# Recognition of EutQ by a nanobody

The ethanolamine utilization protein EutQ posed a problem of mixed chemistry. At the site studied here, aromatic and aliphatic side chains lay among acidic, basic and amide groups, spread across strands, loops and helices. A binder had to cover the nonpolar surface without depriving the polar groups of hydrogen-bonding partners.

The target sequence, which may represent one domain of the protein, was: MTGVTVTKPSYSAAEDRDFGPAKIEHRTAGTALSKLGTYFMVFQEDFYSDPWQLQYEESIFVIKGQLRIREGDKVTVGDPGDLVVLPKGVIVEYGGDIGTEVVLSITPVNWRDEI

The starting binder, a 121-residue nanobody, was: EVQLVESGGGLVQPGGSLRLSCAASGSITGVLSTAWYRQAPGKGRELVAGIYIGDVLLYADSVKGRFTISRDNAKNTLYLQMNSLRPEDTAVYYCAFQLLSKTSLMGKLYWGQGTLVTVSS

Backbone model:
């Protein structure tokens, strides 16, 4: 492991998702970070993901487009420059305009080891 | 691998009841959530009811008070008790288990083939 490092966009997401409308890239994979995970997402379809119960805390910074997070009947909107925060345990569906780009960070990234 | 088999669908009159079952077999480890979805002709698939970590239950507003989701962990079986059925409940009902995945951020969803429920007078 080394100190400060840079990861570059590859845009060849290794793990495309059954997450519905978006492609996601784990931009901190293979780095020295053990708890913080950072992902980039690009929305490619105009529908909501299936419901997902968060096993971690999450923040989402909106780079461009419009992010929409749905909780039942409630929709929280994120515009460019906004930070949307999701506490552990919430059940949400992810949506956004086609072309919406966000950076998403979670902790702990090793949540599978703790459940 | 995981296999899900739904049963209990059929034709029923308005006001009637049905109980759906979803038997899961195979490598059932790391269950994150279990849920029933439905898809009416010409419409998208929608969540009907789900059981999440911490026994948190979620119901679609259209079925609250009429449908009850439950689970028998010993049999790896998910149930949906549907009472006071209405014509608008007509749909193919799908069972879904969401399991831990080493390769997916959000776990992996497994789906059954569906069971048809028709509510018609």
């Amino acid at each position: 492991m080394t100190g400060v490092t840079v990861t570059k966009p590859s845009y060849s997401a290794a793990e495309d998702r059954d997450f519905g409308p978006a492609k996601i890239e784990h931009r901190t994979a293979g780095t020295a970070l053990s708890k913080l995970g950072t992902y980039f997402m690009v929305f490619q379809e105009d529908f909501y993901s299936d419901p997902w119960q968060l096993q971690y805390e999450e923040s989402i910074f909106v780079i461009k487009g419009q992010l929409r997070i749905r909780e039942g009947d409630k929709v929280t909107v994120g515009d460019p420059g906004d930070l949307v925060v999701l506490p552990k345990g919430v059940i949400v569906e992810y949506g956004g305009d086609i072309g919406t780009e966000v950076v998403l960070s979670i902790t702990p990234v090793n949540w599978r080891d703790e459940i | 691998e995981v296999q899900l088999v739904e049963s209990g669908g059929g034709l029923v009159q308005p006001g009637g009841s049905l109980r759906l079952s979803c038997a899961a077999s195979g490598s059932i480890t790391g269950v994150l959530s279990t849920a029933w979805y439905r898809q009416a002709p010409g419409k998208g698939r929608e969540l009907v009811a789900g059981i999440y970590i911490g026994d948190v239950l979620l119901y679609a507003d259209s079925v609250k008070g009429r449908f009850t989701i439950s689970r028998d962990n010993a049999k790896n079986t998910l149930y949906l008790q549907m009472n006071s059925l209405r014509p608008e409940d007509t749909a193919v009902y799908y069972c879904a288990f969401q399991l831990l995945s080493k390769t997916s951020l959000m776990g992996k969803l497994y789906w059954g083939q569906g069971t048809l429920v028709t509510v018609s007078s």

All structures, and all reported gains and losses in binding, were computational estimates rather than measurements. Residues are numbered sequentially along each chain, not by an antibody scheme. Every change was made in the binder, on the best design so far, called the parent sequence.

## 1. Y52L, T103L and S104V

Binding was assessed for the variant carrying Y52L, T103L and S104V, and it was predicted to bind far less strongly than the parent sequence. In the parent, Tyr52 of CDR2 lay against the target's Gln53 and Ile91. In CDR3, Thr103 touched the target's Glu15, and the backbone of Ser104 hydrogen-bonded to its Arg112. The changes removed an aromatic ring and three hydroxyl groups, but the variant could not be placed reliably, leaving the cause unresolved.

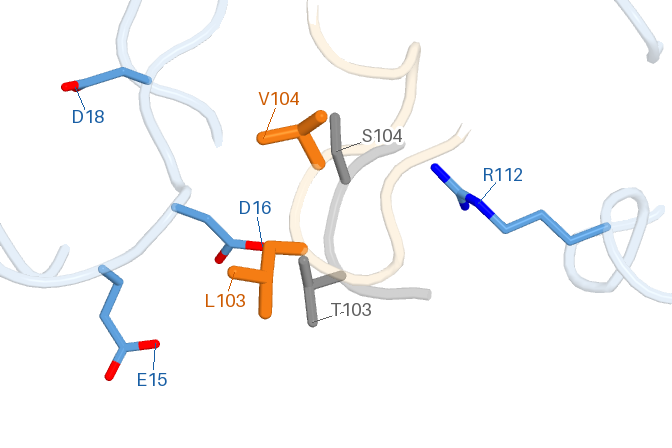
S104V and T103L are shown near target Glu15, Asp16, Asp18 and Arg112, with old side chains gray, new ones orange and target residues blue. Each close-up shows one of several predicted models, with close polar atoms joined by dashes; the text goes by what most predictions agree on, which may be fewer bonds.

## 2. V56I, L58P, L100F and S104T

This design combined V56I, L58P, L100F and S104T, and its predicted binding was much weaker than the parent's. The binder's Val56 and Leu58 had only grazed the target's Ile91, whereas Leu100 had nestled against target Trp111, Arg112 and Ile115. No dependable binding geometry emerged. Proline may have distorted CDR2, or phenylalanine may have been too bulky at position 100.

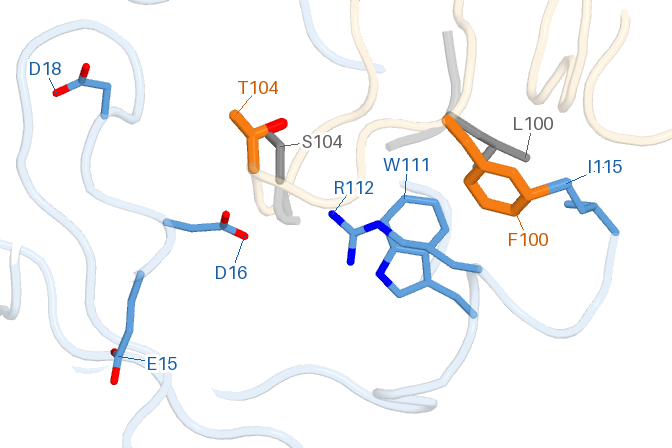
L100F and S104T are shown with target Glu15, Asp16, Trp111, Arg112 and Ile115.

## 3. L32G, Q98Y, L100F and S104N

Together, L32G, Q98Y, L100F and S104N sharply lowered the predicted affinity. Leu32 of CDR1 and Gln98 of CDR3 had both rested on the target's Trp52. Glycine removed one of those side chains and tyrosine enlarged the other, plausibly spoiling the fit around the indole ring, although the modelled complex was too uncertain to confirm this.

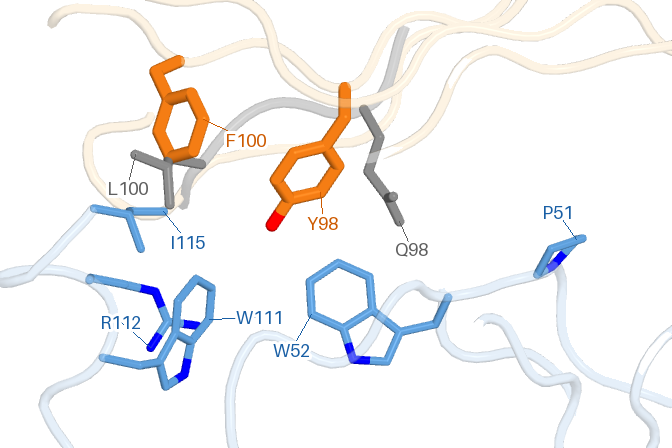
Q98Y and L100F are shown near target Trp52, Trp111, Arg112 and Ile115, with the variant laid onto the parent's pose.

## 4. L32V, I53S, K108N and L109K

Set against the parent sequence, the variant with L32V, I53S, K108N and L109K was predicted to bind more weakly. Val32 still reached the target's Trp52. Ser53 kept a backbone hydrogen bond to target Gln53 but lost the packing that isoleucine had supplied, and Asn108 gave up a marginal contact with target Asp18. Lys109 formed a salt bridge to target Asp50, and the binder's Tyr37, Tyr52 and Val56 gained contacts. These gains apparently did not offset the cost, which may have come from the smaller side chains at 32 and 53.

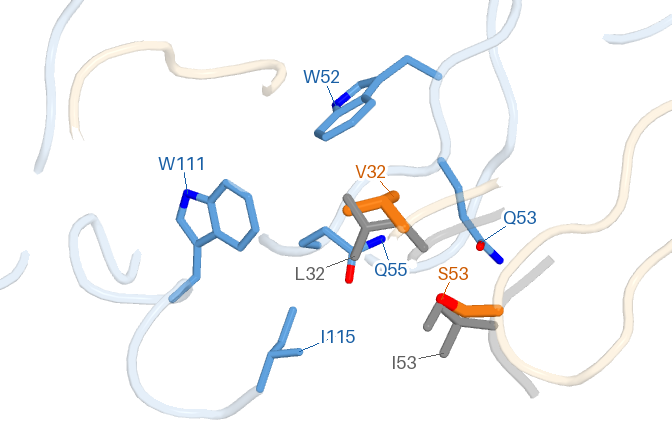
L32V and I53S are shown with target Trp52, Gln53, Gln55 and Trp111.

## 5. L32I, Y52N, I53V and S104T

The binder was modified through L32I, Y52N, I53V and S104T, and its computed affinity fell steeply. No credible pose was found. Shrinking binder residues 52 and 53 may have left the target's Gln53 and Ile91 poorly covered, but the other two changes could also have contributed.

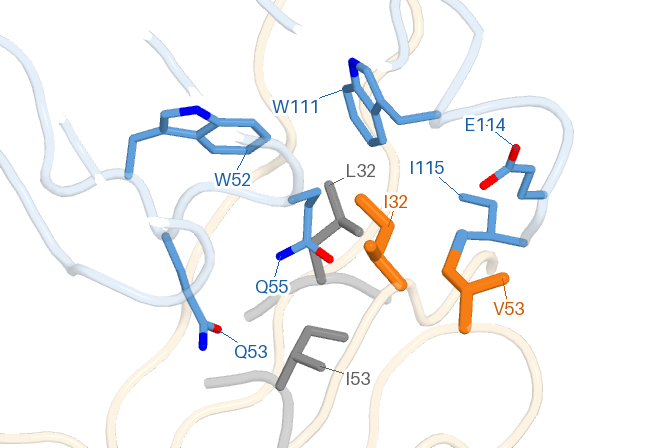
L32I and I53V are shown with target Trp52, Gln53, Gln55 and Ile115.

## 6. L32W and Q98N

In short, the prediction for L32W with Q98N was much worse. Two binder residues that had touched the target's Trp52 were altered, one greatly enlarged and the other shortened by a methylene group. Crowding and lost reach were both possible explanations, and no trustworthy structure was available to distinguish them.

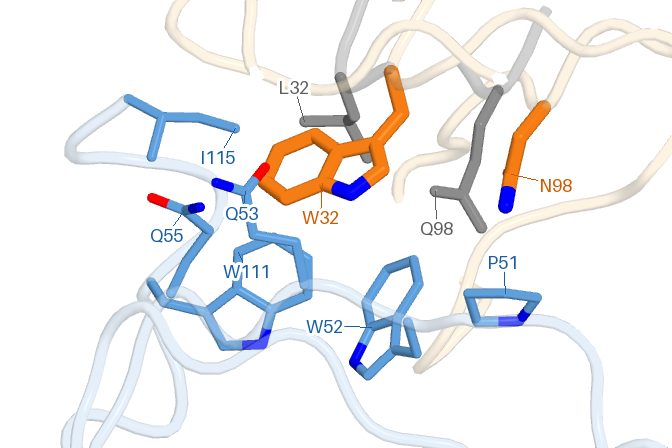
L32W and Q98N are shown around target Pro51, Trp52 and Trp111.

## 7. Y52I, L58A, S101Y and K102H

When binding was assessed for Y52I, L58A, S101Y and K102H, the variant was predicted to bind far less strongly than the parent. Its position on the target was uncertain. Two side chains facing target Ile91 had become smaller, while rings had been introduced beside target Arg112, to which the binder's Ser101 had made a backbone hydrogen bond. This was the third design to replace the ring at 52 and fare badly, although never by that change alone.

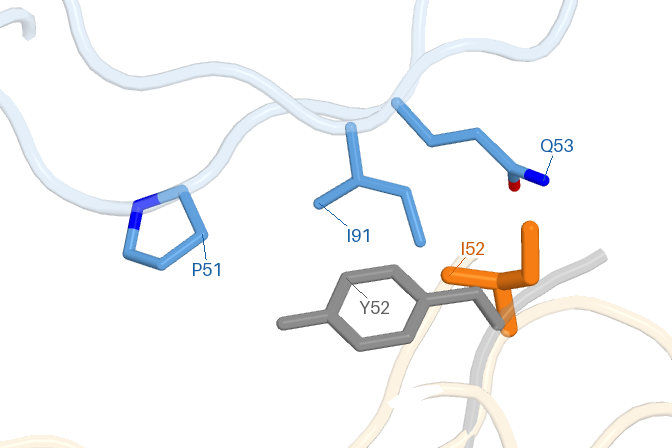
Y52I is shown beside target Pro51, Gln53 and Ile91, with the variant laid onto the parent's pose.

## 8. L32I, I53P, L100V and M106D

The next variant carried L32I, I53P, L100V and M106D, and its computed binding was far weaker than the parent's. No convincing complex formed. The binder's Met106 had lain against target Phe19 and Trp52, where an aspartate would probably lose hydration without finding a countercharge. Proline also removed the backbone NH at binder position 53, whose main chain had bonded to target Gln53.

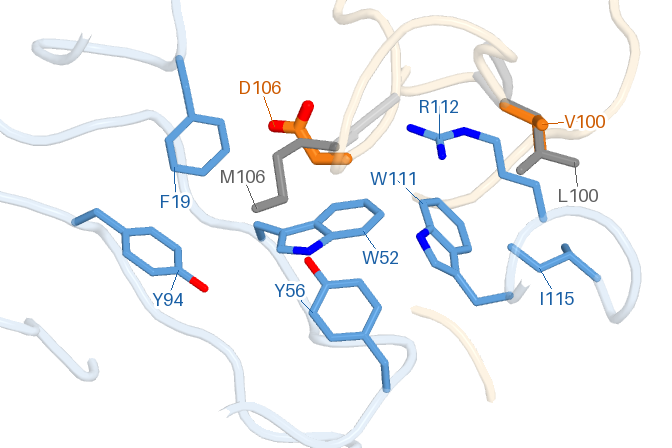
M106D and L100V are shown with target Phe19, Trp52, Tyr94, Trp111 and Arg112.

## 9. L58N and L105S

The pair L58N and L105S lowered the predicted affinity. Asn58 made closer contact with target Ile91 than leucine had. Ser105 kept the backbone bond to target Arg112, touched Phe19 and added a main-chain hydrogen bond with Asp18, but it no longer covered Tyr39. The binder's Ser101 also lost its bond to Arg112. The new polar contact seemed a poor exchange for leucine on an aromatic surface.

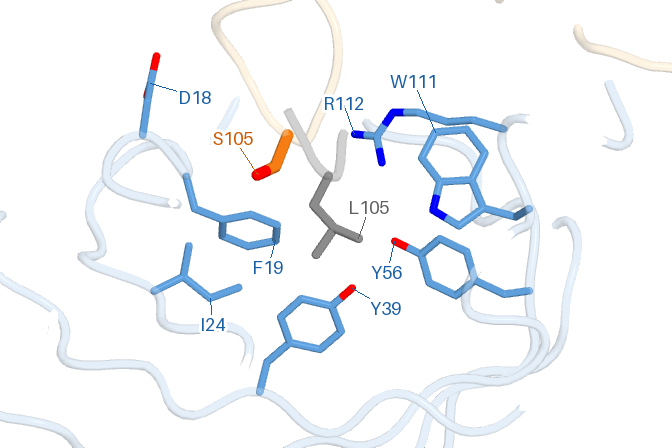
L105S is shown with target Asp18, Phe19, Tyr39 and Arg112.

## 10. L100I and L109Q

Compared with the parent sequence, the variant with L100I and L109Q was predicted to bind more tightly. Leu109 had merely rested against the target's Asp50, whereas glutamine hydrogen-bonded to it, offering an amide to a carboxylate. Ile100 kept target Arg112 and Ile115 but released Trp111, which the binder's Leu32 now reached. The polar pairing was a plausible source of the gain, though it was not isolated. Both changes were carried forward.

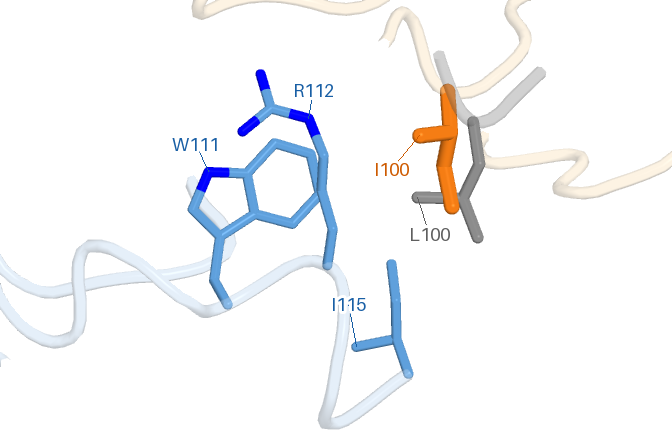
L100I is shown with target Trp111, Arg112 and Ile115.

## 11. L58F and G107L

With L58F and G107L introduced into the new parent, predicted affinity dropped sharply and the binding mode became uncertain. The binder's Leu58 had been touching target Ile91, while Gly107 only brushed target Trp52. Both changes added bulk, and glycine may have allowed a CDR3 conformation that leucine could not adopt.

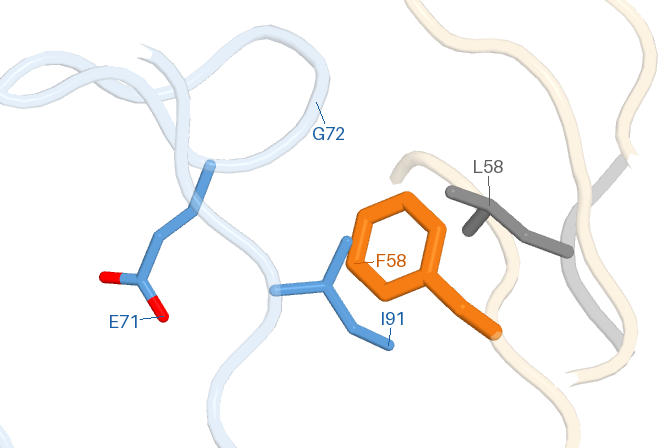
L58F is shown near target Glu71, Gly72 and Ile91.

## 12. L32I and I53L

The forecast for L32I with I53L was, simply put, much worse. Leu53 preserved the backbone bond to target Gln53. Ile32 kept target Trp52 but lost Trp111, suggesting that branching nearer the backbone prevented it from spanning both rings. That one contact did not readily explain so large a decline from two exchanges of isomers.

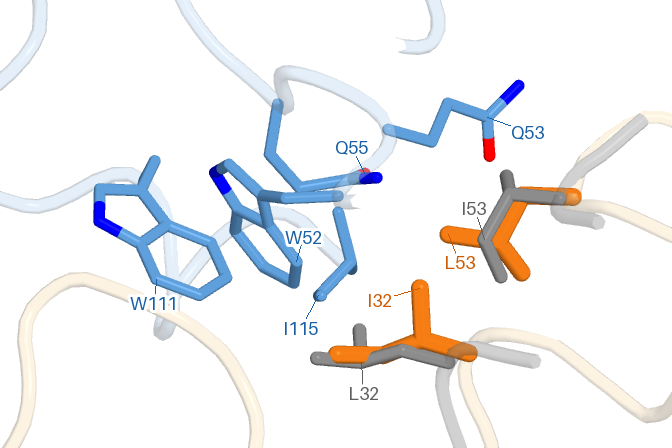
L32I and I53L are shown with target Trp52, Gln53 and Trp111.

## 13. I53R, S104V and Q109K

Binding was next assessed for I53R, S104V and Q109K, and this variant was predicted to bind more strongly than the parent. Arg53 retained the backbone bond to target Gln53, while its long side chain hydrogen-bonded to Gln55 and lay against Ile115. Lys109 turned the hydrogen bond with target Asp50 into a salt bridge. Val104 kept the backbone bond to target Arg112, so the serine hydroxyl appeared dispensable.

Elsewhere, the binder's Leu58 replaced Tyr37 against target Pro51, Ile100 gained target Trp111, and Leu105 lost target Ile24. Arginine's added reach was an attractive explanation, but credit could not be divided. All three changes were retained.

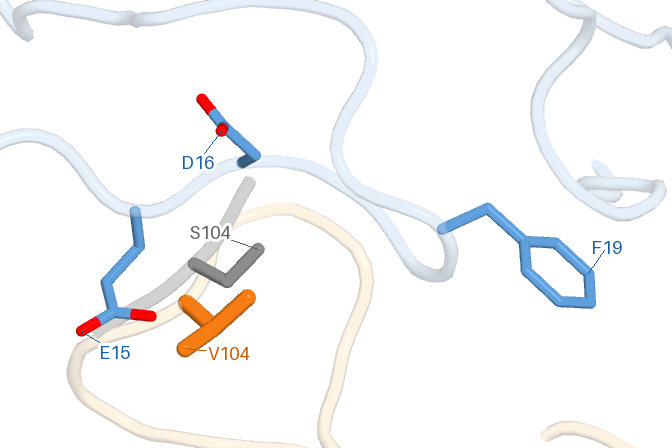
S104V is shown near target Glu15, Asp16 and Phe19.

## 14. S101P and L105I

This design paired S101P with L105I, and its predicted binding was much weaker than the parent's. Pro101 kept the backbone bond to target Arg112 and added contact with Trp111. Ile105, however, touched target Ile24 instead of Tyr39 and Tyr56. The binder's Leu32 also lost target Gln55, and Met106 lost target Tyr94. Two conformationally restrictive residues may have pulled CDR3 away from the tyrosines.

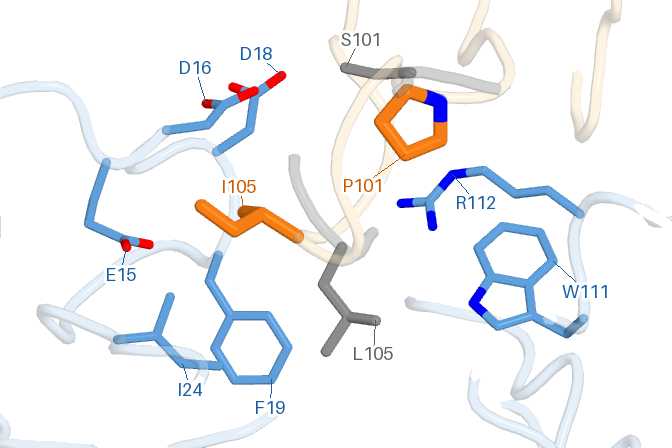
L105I and S101P are shown with target Phe19, Ile24, Trp111 and Arg112.

## 15. Y52W and L105K

Making Y52W and L105K greatly reduced the computed affinity. The binder's Trp52 added target Pro51 to the contacts tyrosine had made. Lys105 lay along target Ile24 and Tyr39, hydrogen-bonded to Tyr56 and made a backbone bond to Arg112. Meanwhile the binder's Leu58 lost target Pro51, and Ile100 lost target Trp111. The contacts did not clearly account for the decline, although confining a charge among largely nonpolar groups may have been costly.

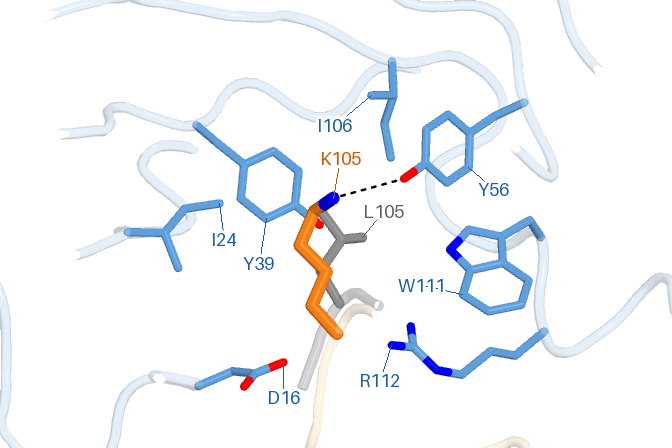
L105K is shown with target Ile24, Tyr39, Tyr56 and Arg112.

## 16. V104G, L105P and M106G

Relative to the parent sequence, the variant with V104G, L105P and M106G was expected to bind more weakly. Both glycines made backbone bonds to target Arg112, and Pro105 touched target Tyr39 and bonded through its backbone to Tyr56. Lost were methionine's contacts with target Trp52 and Tyr94, and that of the binder's Ile100 with target Trp111. Main-chain bonds apparently could not replace nonpolar coverage.

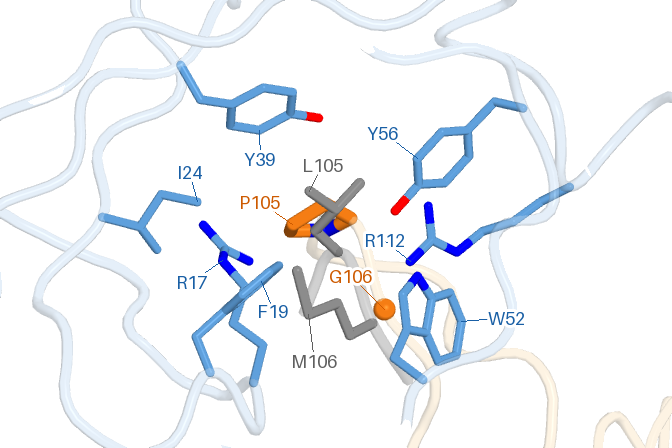
L105P and M106G are shown with target Tyr39, Trp52, Tyr56 and Arg112.

## 17. Y52F, G54K, Q98R and K109Q

The binder was altered through Y52F, G54K, Q98R and K109Q, and its predicted affinity rose. Phe52 kept target Gln53 and Ile91 and added Pro51, a natural partner for an aromatic ring. Arg98 still lay on target Trp52 but also hydrogen-bonded to the backbone of Pro51. The binder's Tyr37 took over from Leu58 against that proline.

Lys54, like the glycine before it, made no lasting contact. Gln109 returned to a hydrogen bond with target Asp50, indicating that the salt bridge was not essential. The gain may have arisen around Pro51, and all four changes were carried forward.

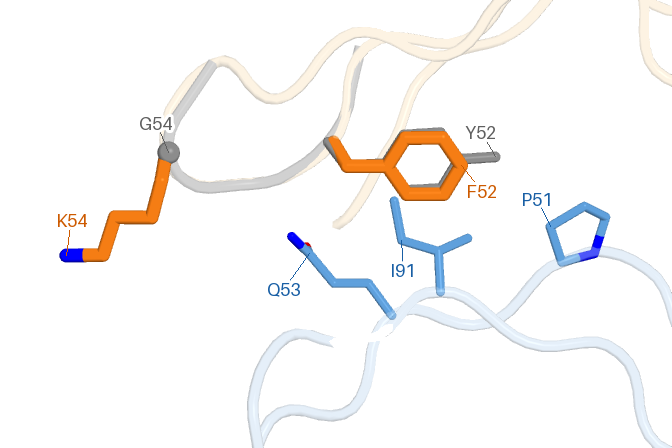
Y52F and G54K are shown near target Pro51, Gln53 and Ile91.

## 18. L32M, L58W and L105I

For L32M, L58W and L105I, the computed verdict was far worse. Met32 kept both target tryptophans but lost Gln55. Trp58 reached target Pro51, which the binder's Tyr37 no longer touched. Arg98 exchanged its bond to that proline for a salt bridge with target Asp50, and Ile100 lost target Trp111. Ile105 made a backbone bond to target Arg112 but, as in design 14, left Tyr39 and Tyr56, again suggesting that leucine's shape mattered.

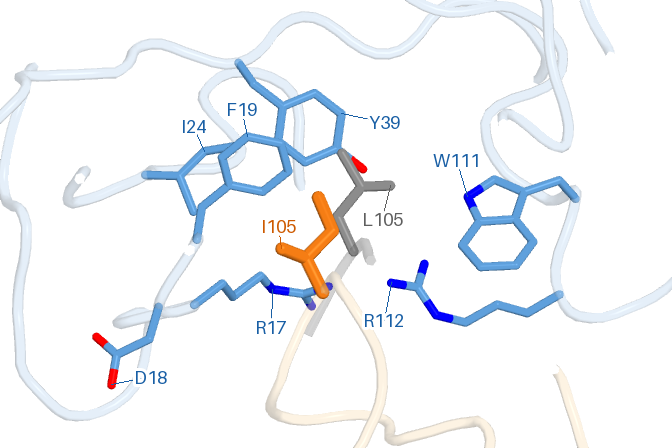
L105I is shown with target Phe19, Ile24, Tyr39 and Arg112.

## 19. F52Y and R53I

Binding was assessed with F52Y and R53I, which restored two starting residues, and the variant was predicted to bind less strongly than the parent. Tyr52 lost target Pro51. Ile53 kept the backbone bond to target Gln53 but reached neither Gln55 nor Ile115. The comparison supported the value of Phe52 and Arg53 as a pair, without separating them.

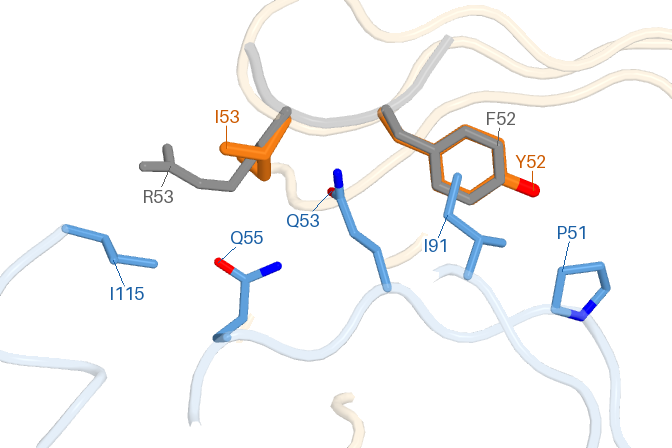
F52Y and R53I are shown with target Pro51, Gln53, Gln55, Ile91 and Ile115.

## What the predictions favored

Design 17 was the best overall, with a confidently modelled interface and predicted binding far stronger than at the start. It carried Y52F, I53R, G54K, Q98R, L100I, S104V and L109Q.

Its sequence was: EVQLVESGGGLVQPGGSLRLSCAASGSITGVLSTAWYRQAPGKGRELVAGIFRKDVLLYADSVKGRFTISRDNAKNTLYLQMNSLRPEDTAVYYCAFRLISKTVLMGKQYWGQGTLVTVSS

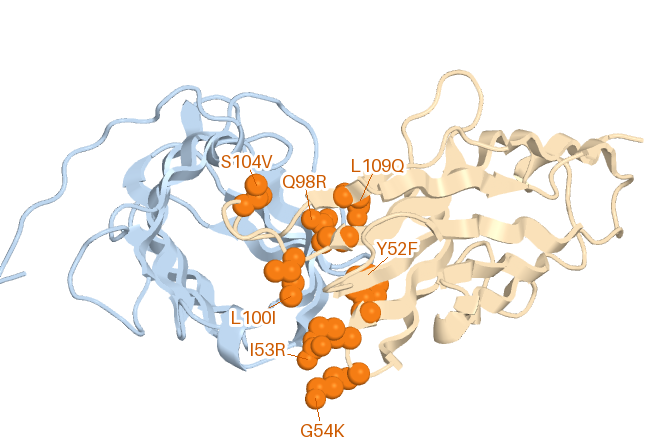
The whole final complex is shown with the target pale blue, the binder pale orange and side chains that differ from the start as orange spheres.

Every design made several changes, so preferences at single positions remained inferences. The predictions favored closely fitted nonpolar side chains on the target's aromatic surface: Leu32 across Trp52 and Trp111, Ile100 against Trp111, Arg112 and Ile115, Leu105 on Tyr39 and Tyr56, and Met106 among Phe19, Trp52 and Tyr94. The binder's Phe52 covered target Pro51, Gln53 and Ile91, with framework Tyr37 and Leu47 also meeting the proline.

Around this core, they favored long hydrogen-bond donors: Arg53 for the target's Gln55, Arg98 for the backbone of its Pro51, and glutamine or lysine at 109 for its Asp50. The binder's main chain held target Gln53 through position 53, and target Arg112 through positions 101 and 104.

The predictions argued against replacing the binder's Leu32, Leu58 or Leu105, even with similar residues, against losing the ring at 52 or adding one at 100, and against putting charged or very small residues at 105 and 106. New hydrogen bonds and salt bridges were best sought where they left the packing on the target's aromatic rings intact.